Designing a minibinder against an Actinomycetes peptidyl-prolyl isomerase

The target is a peptidyl-prolyl cis-trans isomerase from Actinomycetes.

Target sequence: MATSGTVTFTLAMTGGDVTITGDRAKTPCTLNSFESLAEQKYFDGTKCHRLADSGMFMVQCGDPTGTGRGGPGYQFADELTGTETYPAGTVAMANSGPDTNGSQFFIVYGDTSLAPNYTVFGTVDAASLKVIEKMASEGHDDSWGDGTGKPKNAFEIKSVSSPRP

Starting binder sequence: MSEELREAAKAAVDRYLAAIGRRPGRLTYTFEDLPDDVVAAHVVNEDPDDPEPYTLKLDVERTPDGRIRAFFQPSARR

This is the structural model for those sequences.
């Protein structure tokens, strides 16, 4: 498992490319899992299933079932410093409590206050944020019952690529 | 109705809060029945001694083998 160096993933999404950059020294296991899933085409054709656009500004992705209950059949430990914040551009793992990381992740596109319980494994640049903001612009259907829902615009990950060394 | 799943949701919330080092305050539950033997729960934690009140969102499902699993979602810290 690589434990140093920068890795970049390009998500080819419905509205354009979203580029995630991670630091293997900070979250080696999380980035290894994300890279392995990308290589297996696990994310290809999946839709982001949950959009928050009020109070919390993020899109949650990485569940091929689209239900919020799916994952890759394994879980792994958090990689936290305890000081995490979630400003626009943050990419972090969703979870169901300590050390329950699967495949679901979220991308923060506006200022968001969350407890520091979610492993931050990457960032996206300003161009990527504009893509996400545009796809989020039509809101969601409130289907989660907490002021979040399935995005009204298509939020599909068509493929994930990473530059070869 | 899904009374067993609603009770399981309450137990899952207690375990989740313990796991993240938070004591439950006054928890208010709103439940919704979803297809395929799933109950969704929206939980508001009203703790007068906790300066950061928050909400939780989870689904609880009965698997085909009869086990009950809970799935929490990232929720805003108020």
């Amino acid at each position: 498992m690589a434990t140093s160096g920068t890795v970049t993933f390009t998500l080819a999404m419905t509205g354009g490319d979203v580029t995630i950059t991670g630091d293997r020294a900070k979250t080696p296991c999380t980035l290894n899992s994300f890279e392995s899933l990308a290589e297996q085409k696990y994310f290809d054709g999946t839709k982001c299933h949950r959009l928050a656009d009020s109070g919390m500004f993020m899109v949650q992705c990485g569940d091929p079932t689209g239900t919020g209950r799916g994952g890759p059949g394994y879980q792994f430990a958090d990689e936290l410093t305890g000081t995490e914040t979630y400003p626009a551009g943050t990419v972090a793992m969703a979870n169901s409590g300590p050390d329950t990381n699967g495949s679901q992740f979220f991308i923060v596109y506006g200022d968001t206050s969350l407890a520091p319980n979610y492993t931050v494994f990457g960032t996206v640049d300003a161009a990527s944020l504009k893509v996400i903001e545009k796809m989020a612009s039509e809101g969601h259907d409130d289907s989660w019952g907490d002021g979040t829902g399935k995005p009204k615009n298509a939020f599909e990950i068509k493929s994930v690529s990473s530059p070869r060394p | 109705m899904s009374e067993e799943l609603r009770e399981a949701a309450k137990a899952a919330v207690d375990r989740y809060l313990a796991a993240i080092g938070r004591r439950p305050g006054r928890l208010t539950y709103t439940f919704e029945d979803l297809p395929d033997d799933v109950v969704a729960a929206h939980v508001v934690n009203e703790d007068p001694d906790d300066p950061e009140p928050y909400t939780l969102k989870l689904d609880v499902e009965r698997t085909p083998d009869g086990r009950i699993r809970a799935f929490f979602q990232p929720s805003a810290r108020r």

Every structure and outcome here is a computer prediction, and none has been measured.

What does the swap Glu32Arg do in the binder's first strand? It is predicted to boost binding, and this mutant becomes the running best. Glutamate has no steady partner, whereas arginine hydrogen-bonds to the backbone of target Ser143. Binder Ala76 also settles against target Met56. A long, positive donor probably suits this target loop, which offers backbone oxygens and the acidic Asp146.

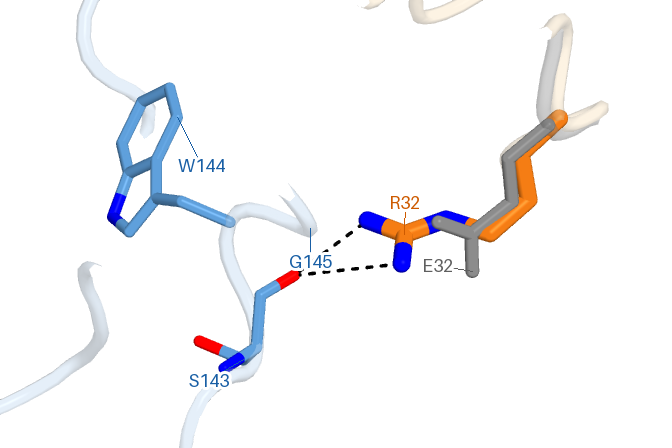
Glu32Arg near target Ser143, Trp144 and Gly145, with the old side chain gray, the new one orange and target residues blue. Each close-up shows one of several predicted models, with close polar atoms joined by dashes; a bond that most other predictions lack is treated as absent in the text.

How does Pro74Val fare in the loop after the binder's fourth strand? It is predicted to diminish binding sharply. Valine keeps proline's backbone hydrogen bond to target Arg50 and its contacts with Ala94, Phe106 and Tyr118, even adding Met58 and Leu114. However, binder Lys57 and Gln73 lose their hydrogen bonds to the target. Proline's rigid ring may hold the loop in the shape those bonds need.

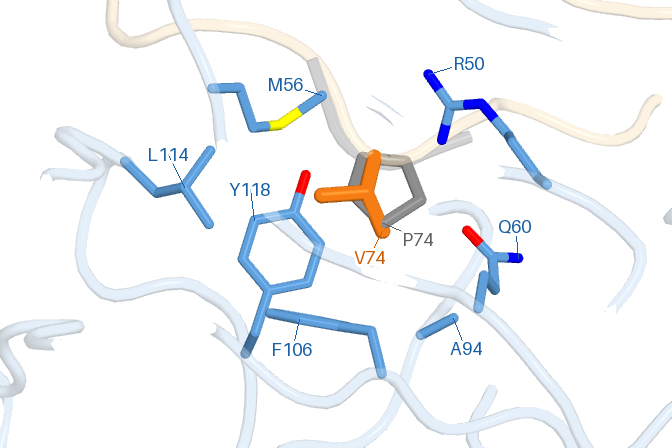
Pro74Val among target Arg50, Ala94, Phe106, Leu114 and Tyr118.

What about Ser75Val, one step along that loop? This swap is predicted to diminish binding. Either side chain only grazes target Met56, Leu114 and Tyr118. Binder Arg77 gains packing against target Ser113, while binder His42 loses target Asp146. The local contacts offer no clear explanation.

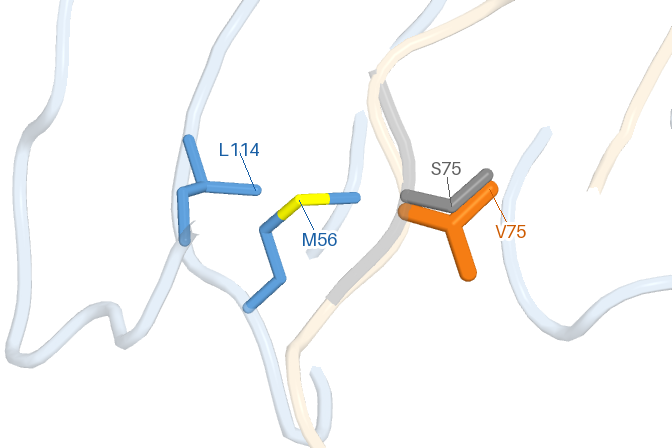
Ser75Val beside target Met56 and Leu114.

What happens with Gln73Lys in the same binder loop? Binding is predicted to diminish greatly. Glutamine hydrogen-bonds to target Gln60 and the Gly68 backbone and rests against Trp144. Lysine trades all that for contact with target Arg50, a like charge, and binder His42 and Lys57 lose contacts too. The site appears to prefer a neutral amide, which can both donate and accept hydrogen bonds.

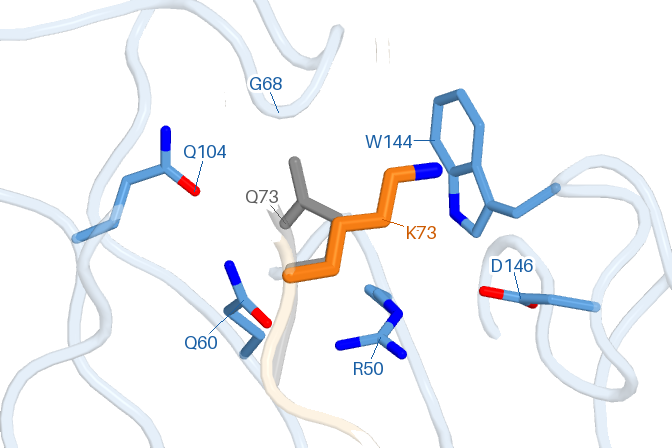
Gln73Lys with target Arg50, Gln60, Gly68 and Trp144.

Does Ile20Gln, in the binder's first helix, make a difference? Predicted binding is about the same, and the running best keeps isoleucine. That side chain lies against target Pro98, while glutamine merely brushes target Asn117, so this hydrophobic contact seems dispensable.

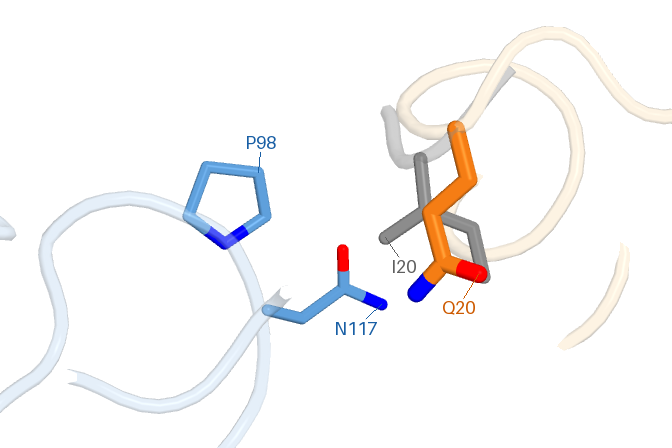
Ile20Gln near target Pro98 and Asn117.

What comes of combining Lys57Gly and Asp59Gln in the binder's third strand with Phe71Glu in its fourth? Together they are predicted to diminish binding severely, and the binder sits differently on the target. Glycine gives up lysine's hydrogen bond to the target Trp144 backbone and its packing against Trp144 and Asp146. Binder Gln59 now bonds to that backbone but lacks aspartate's salt bridge to target Arg69. Position 71 also leaves target Arg69, moving to Ser96. No single swap can be blamed.

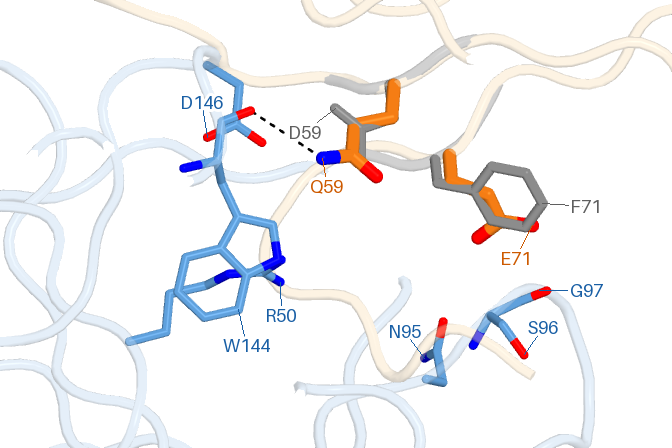
Asp59Gln and Phe71Glu near target Ser96 and Trp144, with the old binder laid onto the new pose.

How does the binder's tail respond to Arg77Phe? Binding is predicted to stay roughly level, so the swap is not kept. Both residues touch target Ala115 and form a backbone-to-backbone hydrogen bond with target Ser113, to which phenylalanine's backbone adds another. Reliance on the main chain may explain the tolerance.

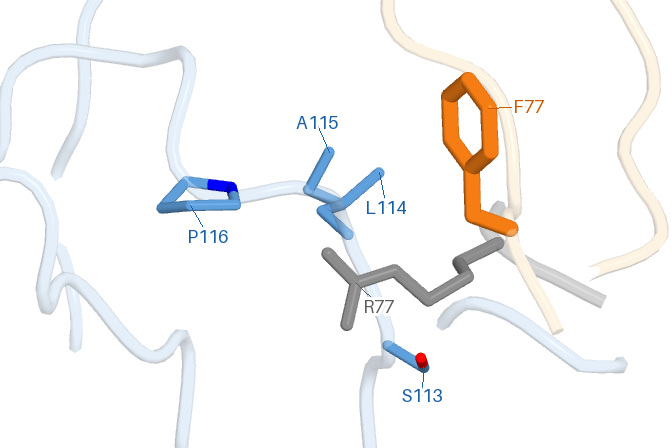
Arg77Phe alongside target Ser113, Leu114, Ala115 and Pro116.

What is the effect of Phe72Met in the binder's fourth strand? It is predicted to diminish binding drastically. Phenylalanine lies against target Ser96 and hydrogen-bonds to it through its own backbone. The mutant cannot be placed reliably on the target, so its contacts are unknown. Flexible methionine may support this strand less well than the ring does.

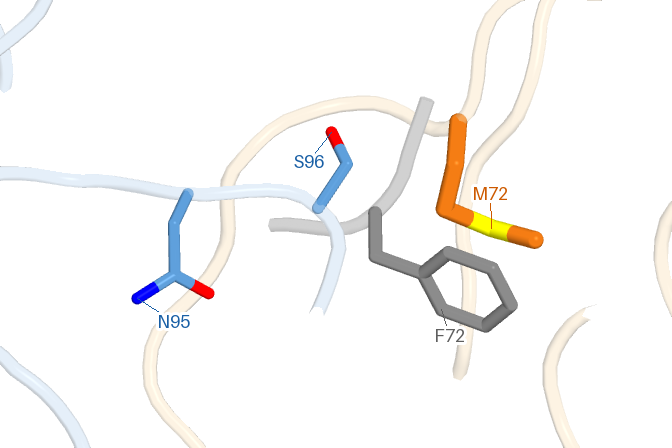
Phe72Met with target Asn95 and Ser96.

And the neighboring binder swap, Phe71Lys? This too is predicted to diminish binding greatly, again leaving no trustworthy model of the complex. Phenylalanine leans on target Arg69, and aromatic rings generally pair well with arginine. Lysine would bring a second positive charge there, making repulsion a plausible cause.

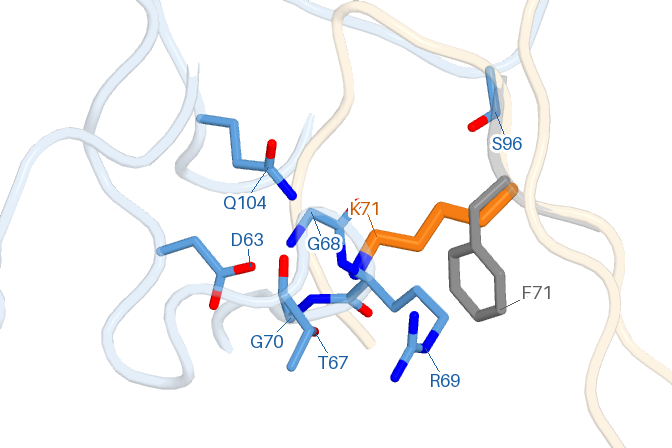
Phe71Lys near target Gly68, Arg69 and Ser96, with the mutant laid onto the earlier design's pose.

What does Ser75Tyr do to the binder's loop? It is predicted to diminish binding steeply. Despite its size, tyrosine only skims target Met56, Leu114 and Tyr118, as serine does, along with Ser113. Binder His42 parts from target Asp146, and binder Ala76 from target Met56. Together with the valine result, this suggests that bulk here disturbs the surrounding fit.

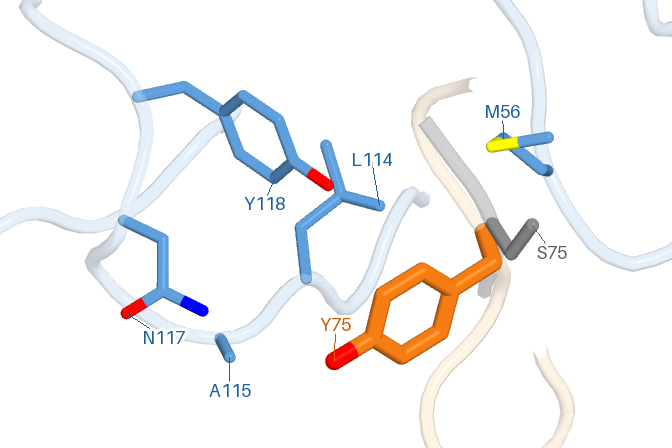
Ser75Tyr near target Met56, Leu114 and Tyr118.

How does Lys57Phe play out in the binder's third strand? Binding is predicted to diminish. The ring still contacts target Trp144 and Asp146, but cannot donate lysine's hydrogen bond to the Trp144 backbone. Elsewhere, binder Glu61 and Arg77 gain packing while Gln73 and Ala76 lose some. Packing alone seems a poor substitute for a positively charged donor.

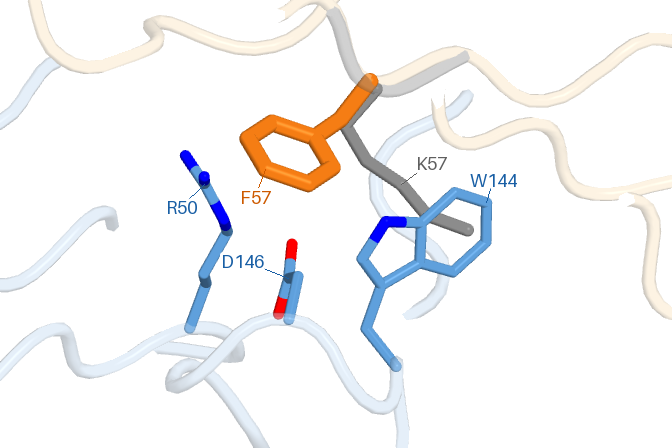
Lys57Phe with target Arg50, Trp144 and Asp146.

What if the swap is Lys57Arg instead? This mutant is predicted to boost binding and becomes the running best, carrying Arg32 with it. Arginine preserves lysine's hydrogen bond to the target Trp144 backbone and its contacts with Trp144 and Asp146. Binder Arg32 now bonds to that backbone as well. Arginine's broad, flat charged group may fit this loop better while retaining lysine's useful chemistry.

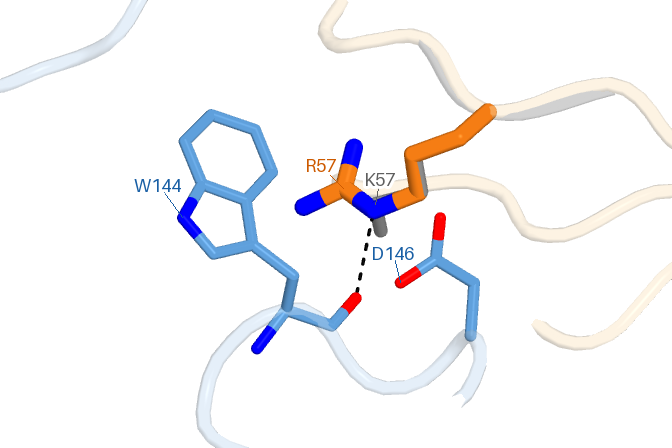
Lys57Arg beside target Trp144 and Asp146.

What follows from Asp59Glu, which lengthens a binder side chain on that strand by one carbon? It is predicted to diminish binding sharply. The salt bridge to target Arg69 survives, but the packing shifts from Arg69 to target Trp144, which loses its contact with binder Gln73. Length apparently matters even when charge is conserved.

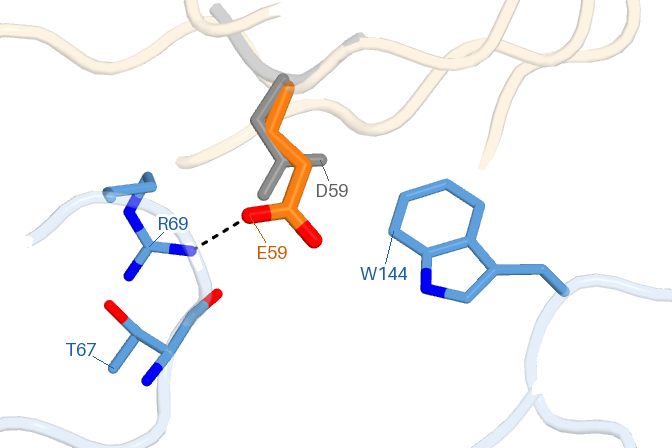
Asp59Glu among target Thr67, Arg69 and Trp144.

How does Phe71Gln compare with the running best? Predicted binding is essentially unchanged, and the swap is not carried forward. Glutamine rests on target Arg69 as phenylalanine does, and the binder's own Arg69 gains a hydrogen bond to that target residue's backbone. A ring therefore seems optional at this fourth-strand position.

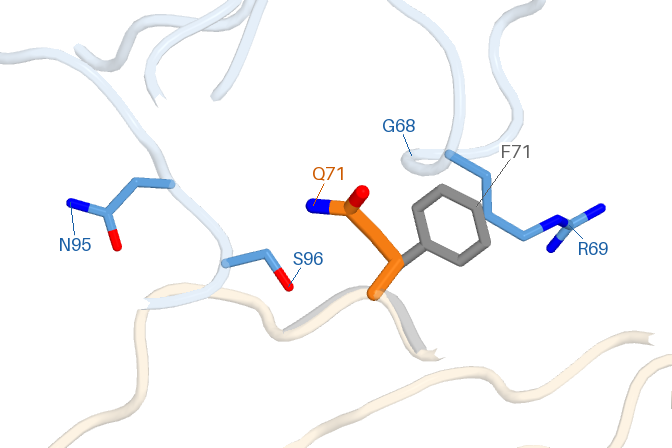
Phe71Gln with target Gly68, Arg69, Asn95 and Ser96.

What do the binder swaps Pro53Lys, Phe71Tyr and Arg77Lys do together? They are predicted to boost binding, and all three enter the running best. Position 53, in a loop, has no steady target contact before or after. Tyrosine keeps phenylalanine's contact with target Arg69, while Lys77 loses the backbone hydrogen bond to target Ser113 and scarcely reaches it. These contacts do not explain the gain, and no swap can be credited alone.

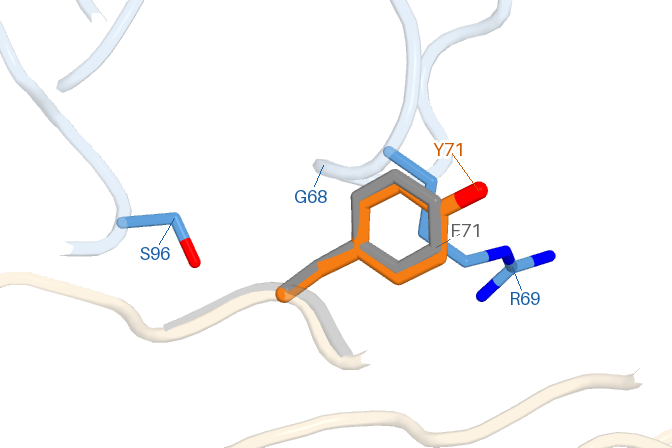
Phe71Tyr beside target Gly68, Arg69 and Ser96.

Where does Phe72Ser leave the binder? It is predicted to diminish binding greatly. Serine retains both the backbone hydrogen bond and the contact with target Ser96, yet distant interactions go. Binder Arg32 loses its bond to target Trp144, binder Arg57 its packing with target Asp146, and binder Glu61 its salt bridge to target Arg69. The large ring may help position the whole sheet.

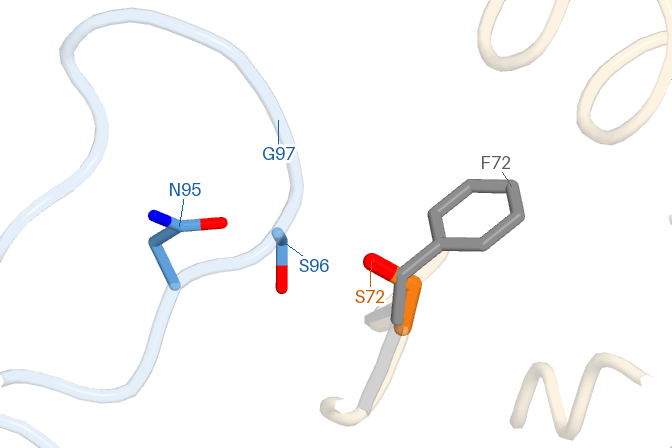
Phe72Ser near target Asn95, Ser96 and Gly97.

What is the result of Glu61Trp in the binder's third strand? The swap is predicted to diminish binding. Tryptophan lies against target Arg69 but cannot form glutamate's salt bridge. Binder Tyr71 gains contact with target Ser96, and binder Lys77 a backbone bond to target Ser113, but these apparently do not make up for the lost charge pair.

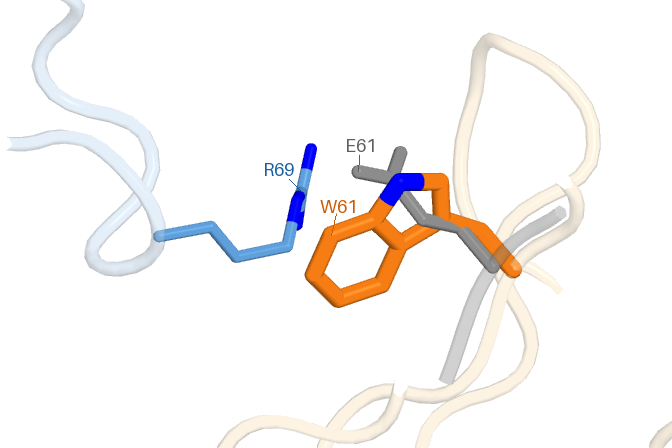
Glu61Trp next to target Arg69.

How does Phe72Leu fare in the binder's fourth strand? Binding is predicted to diminish severely. Leucine keeps the backbone hydrogen bond and packing with target Ser96, although binder Tyr16 loses its contact with that residue. So small a change hardly explains the drop, but with methionine and serine also faring badly, phenylalanine's size and flat shape probably matter.

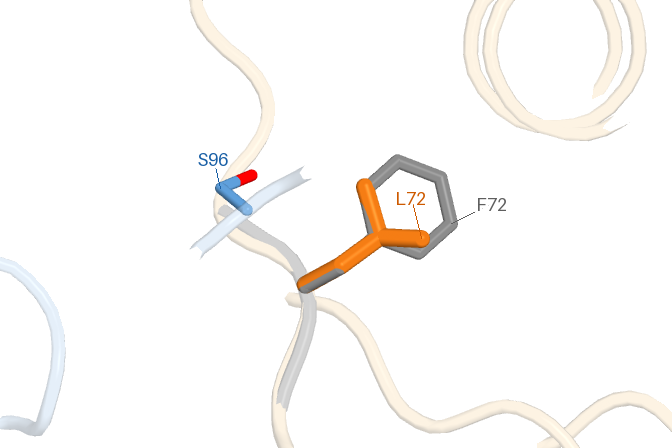
Phe72Leu beside target Ser96.

Which design is best overall? It carries Glu32Arg, Pro53Lys, Lys57Arg, Phe71Tyr and Arg77Lys. Its interface is modelled with confidence, and the swaps together are predicted to boost binding greatly over the start.

Final binder sequence: MSEELREAAKAAVDRYLAAIGRRPGRLTYTFRDLPDDVVAAHVVNEDPDDPEKYTLRLDVERTPDGRIRAYFQPSAKR

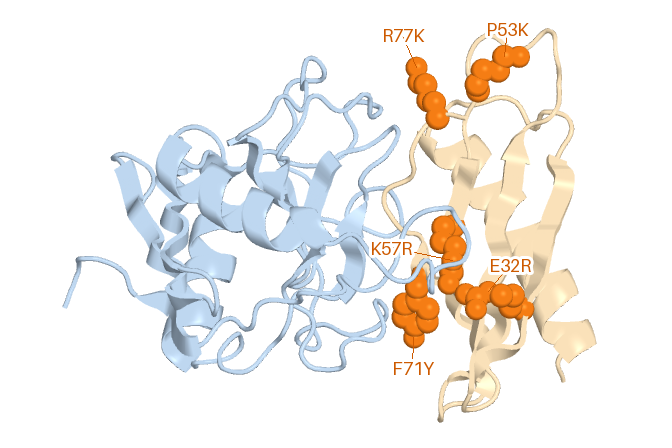
The whole final complex, with the target pale blue, the binder pale orange and side chains that differ from the start as orange spheres.

What does this target want from a binder? Facing the target's Ser143 to Asp146 loop, the predictions favor long, positive hydrogen-bond donors, with arginine at binder positions 32 and 57. Around target Arg69, they favor binder Asp59 and Glu61 as salt-bridge partners and an uncharged residue at 71, whether phenylalanine, tyrosine or glutamine. They also favor keeping binder Phe72 against target Ser96, binder Gln73 bonded to target Gln60 and Gly68, and binder Pro74 against target Ala94, Phe106 and Tyr118, followed by a small serine at 75.

Binder positions 20 and 77 look more forgiving. The predictions argue against removing the donor at 57, lengthening the acid at 59, giving up the salt bridge at 61, placing lysine at 71 or 73, replacing the rings at 72 or 74, and adding bulk at 75.